# Fitting a helical minibinder to an McjB-domain protein

A tryptophan sits in the middle of this site, with a methionine and several phenylalanines around it. A proline-rich loop borders this hydrophobic surface on one side, and a helix ending in charged and polar residues borders it on the other. The target is a microcin J25-processing protein McjB C-terminal domain-containing protein from Microbacteriaceae, and the sequence here may be just one domain of it.

Target sequence: MEWKAAQWTAQEAVDAMLSMPYEPSRNFKTIWPSMWCEFASIAIAEALRVRALGDWTFVQAGRPGETSGHAWLEYPSDSGKVEYSIDATLHQFARYDEPYFGPGRTPAAAEFTTTNFKGAWRDWPALSFQPLCYAFADATLRQMGEFN

Starting minibinder, 94 residues: MLSRKEKIEKLKEALEKKAKGEVSVDEVIDAYDELVDFLEESTPEEDEILKYLVKMLYVLFGVFLALVHWDDPLDVAVEVIIEFLDKIDEQFNQ

In silico complex, binder last:
Amino acid sequence: MEWKAAQWTAQEAVDAMLSMPYEPSRNFKTIWPSMWCEFASIAIAEALRVRALGDWTFVQAGRPGETSGHAWLEYPSDSGKVEYSIDATLHQFARYDEPYFGPGRTPAAAEFTTTNFKGAWRDWPALSFQPLCYAFADATLRQMGEFN
Amino acid sequence: MLSRKEKIEKLKEALEKKAKGEVSVDEVIDAYDELVDFLEESTPEEDEILKYLVKMLYVLFGVFLALVHWDDPLDVAVEVIIEFLDKIDEQFNQ
């Protein structure tokens, strides 16, 4: 897996998500990156898979005293340690200024310690909106020029 | 001035009609914007459940607009958005 290419692909996917014509409502841009962690992580995972940049692990986790969780991607080494993480929406939390694309675990992993799911995103027992995760990932890939 | 329930029903009807190709996306956006204006004014700061549902509506409508942009089938998005509109209405009745 080529990390530089994966890093660029993740950024391209984020740029594609943000470039679609949401302007009539402007609510997408108003709340981004808040609430987008699952949809964004899934779309990035699909962009990485289509470009042969690995099968990234989808992590969905919670923290004590909070009803909302967080989600991100991990690339494991052969030993099972986290080699890289892609946390495109980390900056939804005020203590972080930017997303995390880098070695090891996202800084959020130290706070979101209650793992609710870890594996291929297609196996995530998502609620009724799982078909929309598929659809949004496909729309993002089209915006990136992958399925013209 | 439309009530909360009337704004919700107006958006549901616009979504269903758009999925059938019977109205423009502009009509759906108009109904959505009217409801969102109400929700931003009327959601109590202490109601964490309602705040979550309203933010999820914003995300789901963003996904809906992405599907419209690519002329994708809208039926699933409409169904899920309507479920969340019902949850929002129910939360106001608490």

All the structures and binding outcomes here come from computation, and none has been measured.

The binder lays its third helix across the site, with Val59 and Val63 against that tryptophan, the target's Trp36. Its second helix meets target Pro24 and Ser25, while its fourth covers target Pro131 and Leu132. Each round makes one or two substitutions in the incumbent, the best design so far.

## The third helix and the hydrophobic centre

Round 1 makes G62D/H69Y in the starting design. Binder Gly62 only grazes target Tyr22 and Phe28, while binder His69 rests on target Met20 and Pro21 and hydrogen-bonds to Gln143.

The pair is predicted to be beneficial and becomes the incumbent. Asp62 now reaches target Trp36, Tyr69 lies against target Pro21 and Tyr22, and binder Leu60 picks up target Phe39. The histidine's hydrogen bond is gone. Plausibly the aspartate fills space that glycine leaves empty, and the tyrosine offers a broad aromatic face to the proline, but this round cannot divide the credit.

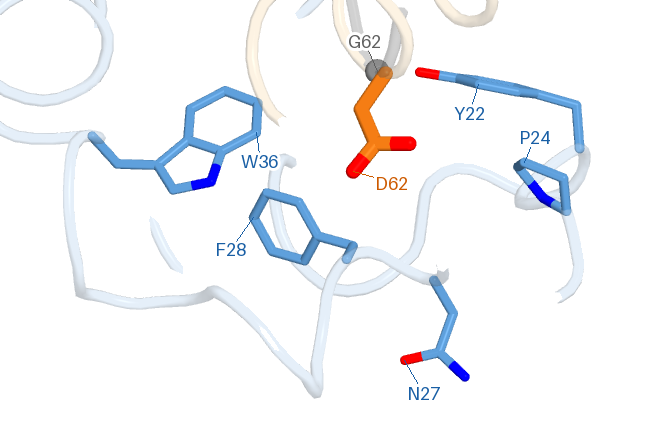
The G62D substitution, with the old residue in gray, the new one in orange, and target Tyr22, Pro24, Asn27, Phe28 and Trp36 in blue. These views use one predicted model apiece and draw its polar contacts as dashes; the description keeps to bonds found in a majority of the models.

Round 2 tries M56F. In the incumbent, binder Met56 lies against target Met35 and Phe129.

This variant is predicted to bind much more weakly. The phenylalanine keeps both partners and adds target Phe39, but binder Ala66 leaves target Phe136, binder Val76 leaves target Leu132, and the backbone of binder Trp70 loses its hydrogen bond to target Arg142. I suspect that the rigid ring props the binder up where a flexible methionine lets it settle.

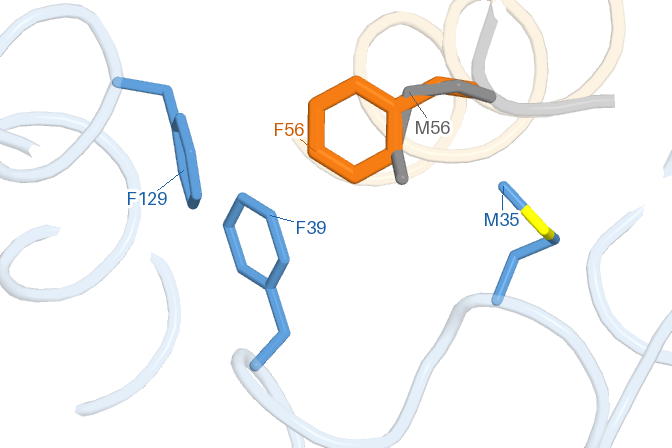
M56F beside target Met35, Phe39 and Phe129.

Round 3 changes two neighbours, V59I/L60I. Binder Val59 nestles among target Met35, Trp36 and Phe39, and binder Leu60 touches the same phenylalanine.

Together they are predicted to impair binding severely. Ile59 keeps the valine's partners and extends to target Ile31, while Ile60 trades target Phe39 for Leu132. Binder Ala66 and Val76 again lose their respective contacts with target Phe136 and Leu132. Small changes of shape at the centre may be enough to alter how the whole helix sits.

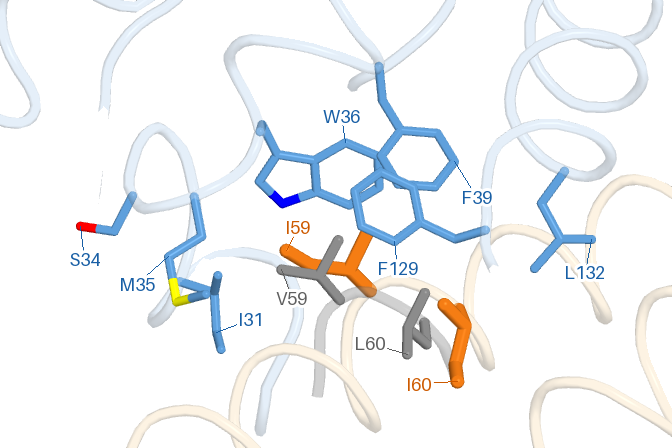
V59I/L60I among target Ile31, Met35, Trp36, Phe39, Phe129 and Leu132.

Round 4 combines L60A/A77F. Binder Leu60 rests on target Phe39, and Ala77, on the binder's fourth helix, just brushes target Leu132.

The combination is predicted to be strongly deleterious. Both new residues contact target Leu132, with Phe77 also reaching target Ala135, and the binder shifts on the site. Its Met56 and Val59 gain target Leu132, but they and binder Tyr52 all let go of target Met35. Uncovering that methionine probably costs more than the new packing repays, though either substitution could be driving the move.

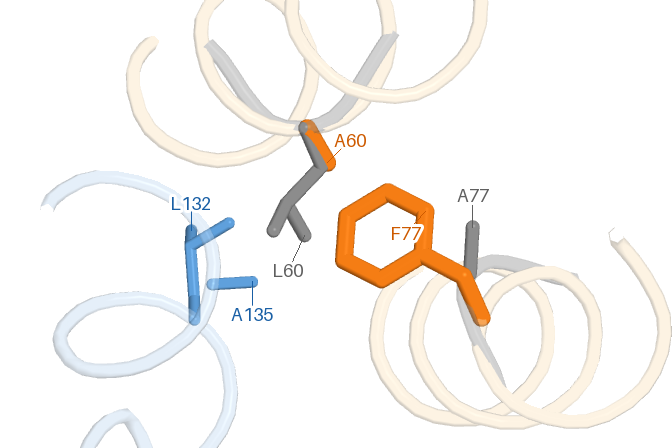
L60A/A77F near target Leu132 and Ala135, with the old binder superposed on the new pose.

Round 5 introduces V59F/W70F. Binder Val59 contacts target Met35, Trp36 and Phe39. At the end of the same helix, Trp70 lies along target Ala139, Arg142 and Gln143, with its backbone hydrogen-bonded to the arginine.

Far weaker binding is predicted. Phe70 keeps the tryptophan's packing partners without the hydrogen bond, whereas Phe59 retains only target Phe39. Binder Asp62 and Val63 come off target Trp36 and binder Leu60 comes off target Phe39, although binder Phe84 finds target Phe129. The losses cluster around position 59, which suggests that a ring is too large there, but the two substitutions are not separated here.

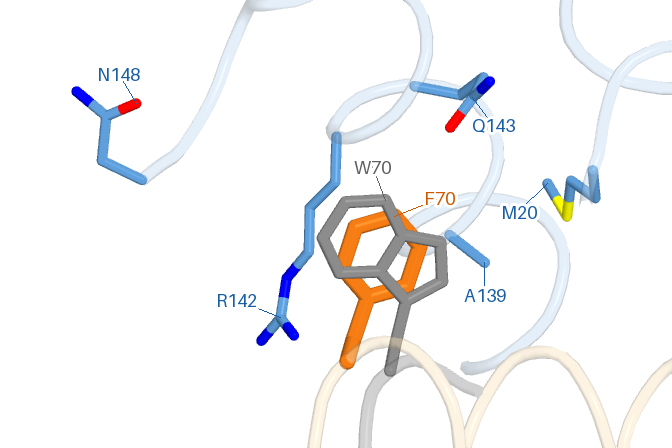
W70F with target Met20, Ala139, Arg142, Gln143 and Asn148.

## Along the target's loops and around Trp36

Round 6 makes Y69T, replacing the binder tyrosine that lies on target Pro21 and Tyr22.

The substitution is predicted to be highly deleterious. Threonine still touches the target's proline but no longer reaches its Tyr22. The likely explanation is that a short, branched side chain cannot cover this loop as a ring does. That supports keeping tyrosine, without telling us how much it gains over the original histidine.

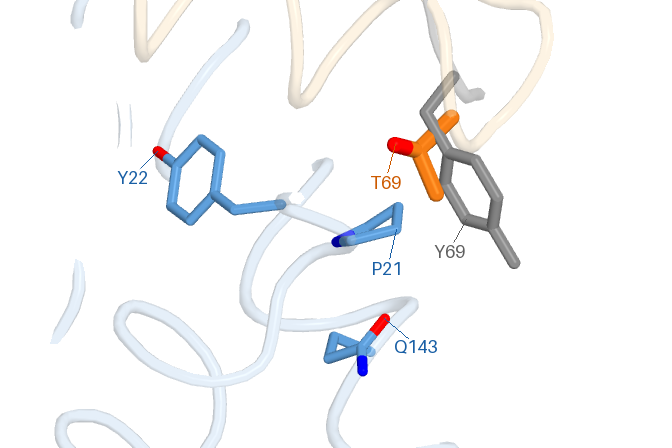
Y69T next to target Pro21, Tyr22 and Gln143.

Round 7 returns to binder Met56, which contacts target Met35 and Phe129, with M56I.

Isoleucine is predicted to impair binding. It makes only glancing contact with those two residues, presumably because it carries its bulk close to the backbone. Taken with the phenylalanine variant, this suggests that the position needs reach and flexibility as well as hydrophobicity.

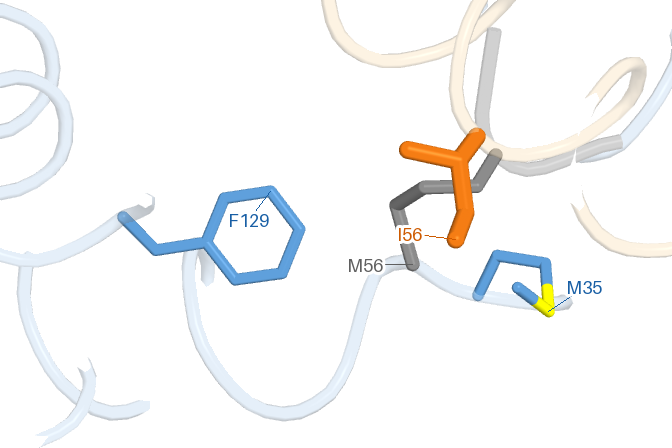
M56I with target Met35 and Phe129.

Round 8 moves to the binder's second helix with V36A. Binder Val36 leans on target Arg26.

The alanine variant is predicted to bind more weakly. Position 36 is left with no consistent contact, and target Leu132 changes partners from binder Val76 to Ala77. An arginine has a hydrocarbon stem that a valine can pack against, so the trimming may remove useful support at the edge of the site.

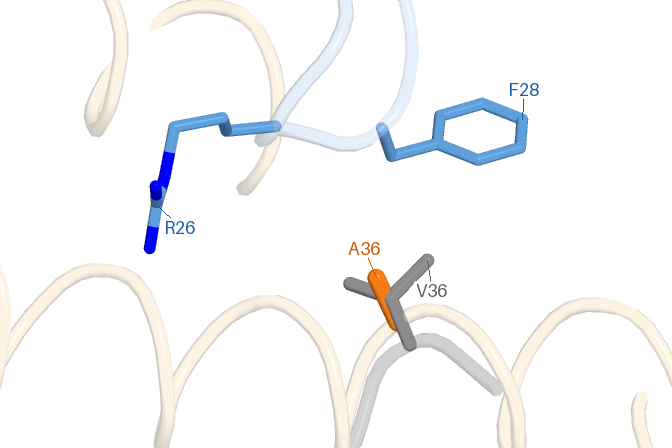
V36A near target Arg26 and Phe28.

Round 9 tests D62T, at the binder aspartate that sits against target Trp36.

This change is predicted to be deleterious. Threonine keeps the tryptophan and adds target Tyr22, but binder Leu60, Ala66 and Val76 part from target Phe39, Phe136 and Leu132, respectively. Binder Asp26 also ends up near the like-charged target Glu23. My reading is that branching next to the backbone disturbs the seating of the helix, despite the extra local contact.

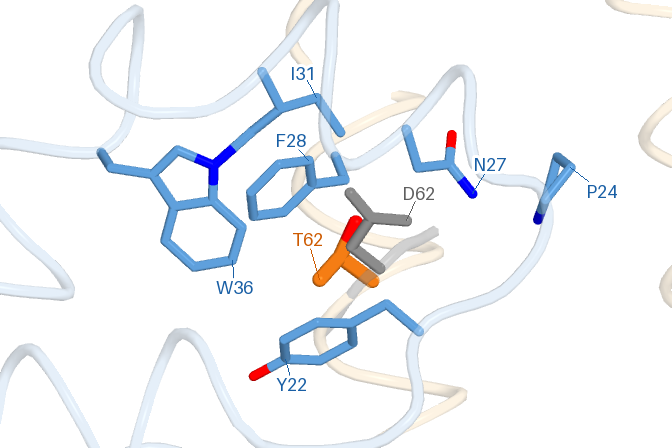
D62T among target Tyr22, Pro24, Asn27, Phe28, Ile31 and Trp36.

Round 10 makes V59I by itself, adding one carbon to the binder valine that contacts target Met35, Trp36 and Phe39.

Binding is predicted to be greatly impaired. The isoleucine again adds target Ile31. On the binder's second helix, Val25 and Tyr32 gain target Tyr22 and Pro24, and binder Asp33 hydrogen-bonds to the backbone of target Ser25. Meanwhile binder Leu60, Ala66 and Val76 lose the same contacts as in round 9. The extra bulk seems to tip the binder toward the loop and away from the hydrophobic surface. V59I could therefore account for round 3 alone, which leaves the effect of L60I unknown.

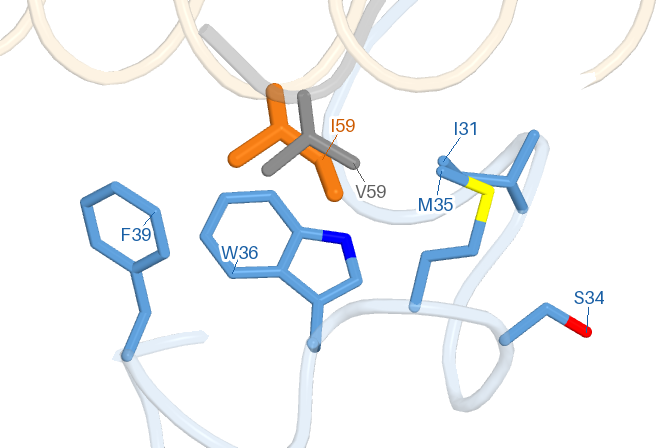
V59I against target Ile31, Ser34, Met35, Trp36 and Phe39.

## Polar and nonpolar contacts at the rim and centre

Round 11 makes D72L in the loop after the binder's third helix. Asp72 forms a salt bridge with target Arg142, but it also lies close to the negative charge of target Asp138.

The leucine variant is predicted to bind more tightly and takes over as incumbent, carrying G62D/H69Y with it. Leu72 packs against target Asp138, Ala139 and Arg142. The salt bridge is gone, as is the hydrogen bond from the backbone of binder Trp70 to the arginine. An exposed salt bridge is often worth little, so relieving the repulsion and covering the nonpolar parts of these residues is probably the better bargain.

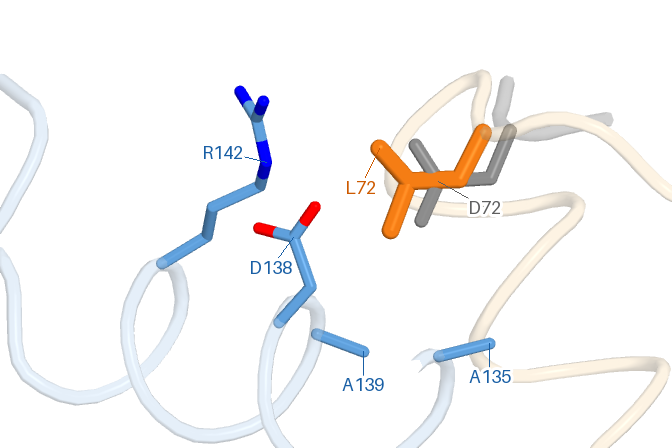
D72L alongside target Ala135, Asp138, Ala139 and Arg142.

Round 12 applies V59Q/D62A. In the new incumbent, binder Val59 still contacts target Met35, Trp36 and Phe39, and binder Asp62 touches target Asn27 and Trp36.

A large loss of binding is predicted. Gln59 hydrogen-bonds to the backbone of target Met35 and stays against both aromatic rings, while Ala62 contacts target Tyr22, Phe28 and Trp36. Binder Tyr58 gains target Asn27, but binder Leu60, Ala66 and Leu72 lose target Phe39, Phe136 and Asp138, respectively. The hydrogen bond may not repay the burial of a longer, polar side chain, and the alanine could share the blame.

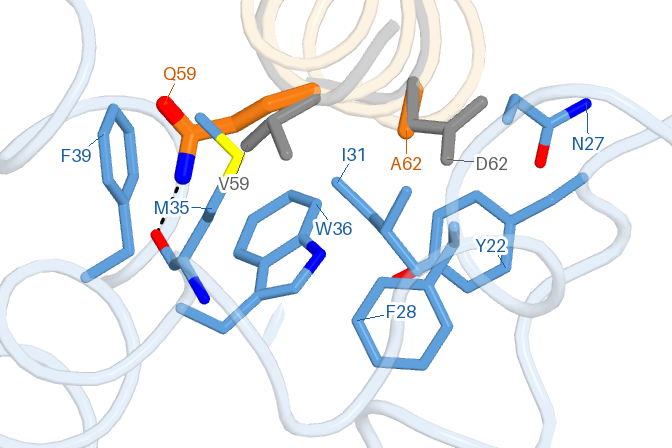
V59Q/D62A amid target Tyr22, Asn27, Phe28, Met35, Trp36 and Phe39.

Round 13 pairs L67W/E79L. Binder Leu67 sits on target Ala135, and Glu79, on the binder's fourth helix, hydrogen-bonds to target Ser128.

These substitutions are predicted to be strongly deleterious. Trp67 stays on the target alanine and hydrogen-bonds to its backbone, while Leu79 finds no lasting partner. Binder Leu60 gains target Leu132, but binder Ala66 and Leu72 slip off target Phe136 and Asp138, and binder Trp70 loses a hydrogen bond to target Gln143. Crowding by the new indole, loss of the glutamate's hydrogen bond, or both could be responsible.

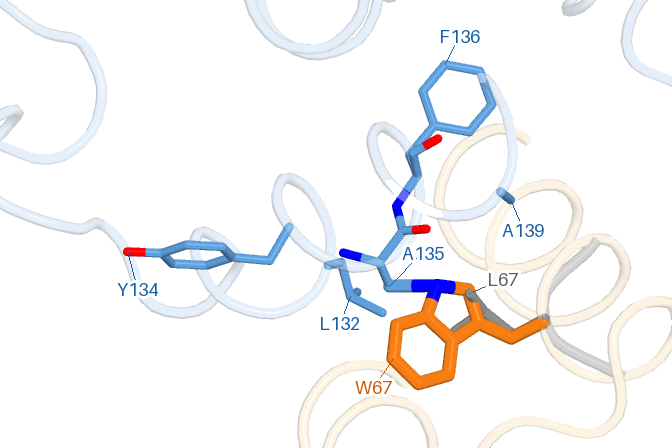
L67W with target Leu132, Tyr134, Ala135, Phe136 and Ala139.

Round 14 takes W70F alone. Binder Trp70 covers target Ala139, Arg142 and Gln143 and hydrogen-bonds to the glutamine.

The exchange is predicted to be neutral, and the incumbent keeps its tryptophan. Phenylalanine covers the same residues without the hydrogen bond, so the packing appears to be what counts. This also points to V59F as the main problem in round 5, with the caution that the earlier design still has Asp72.

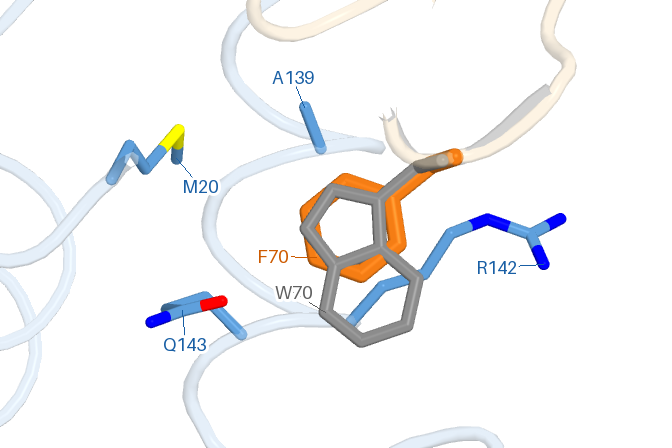
W70F beside target Met20, Ala139, Arg142 and Gln143.

Round 15 makes L65Q, at a binder leucine resting on target Tyr22 and Glu23.

Predicted binding is essentially unchanged, and the substitution is not carried forward. Glutamine only skims the two target residues. The leucine's contact probably contributes little at this edge, where a polar side chain can remain in water.

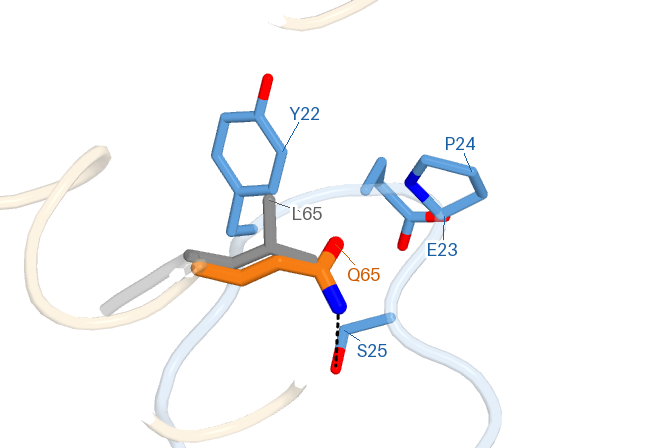
L65Q near target Tyr22, Glu23, Pro24 and Ser25.

## The interface as a whole

The best design is the incumbent from round 11, G62D/H69Y/D72L. It is predicted to bind far more tightly than the starting design, and its interface is modelled with confidence.

Final sequence: MLSRKEKIEKLKEALEKKAKGEVSVDEVIDAYDELVDFLEESTPEEDEILKYLVKMLYVLFDVFLALVYWDLPLDVAVEVIIEFLDKIDEQFNQ

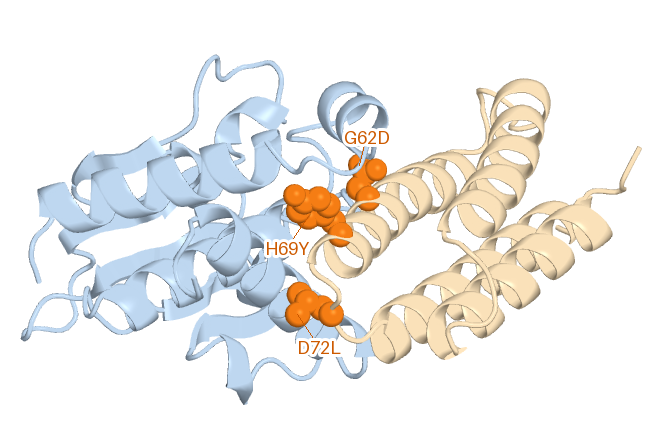
The final complex, with the target in pale blue, the binder in pale orange, and the side chains introduced by G62D/H69Y/D72L as orange spheres.

The predictions favor a helix that sits close over target Met35, Trp36 and Phe39. Binder position 59 is best served by valine, since every design with a larger residue there fares much worse. Position 56 prefers flexible methionine to a ring or a branched chain, and position 62 prefers aspartate to threonine. Binder Leu60, Val63 and Ala66 continue this surface toward target Leu132 and Phe136, although none is tested alone.

Around that centre, the predictions favor coverage: tyrosine at binder position 69 over target Pro21, leucine at 72 across target Asp138, Ala139 and Arg142, and valine rather than alanine at binder position 36. Either tryptophan or phenylalanine serves at 70, and 65 tolerates glutamine.

They argue against extra bulk in the centre, shortened side chains at binder positions 36 and 69, and an acid beside target Asp138. On this target, a new local contact or hydrogen bond is generally predicted to be a poor trade when it comes with looser packing across the hydrophobic surface.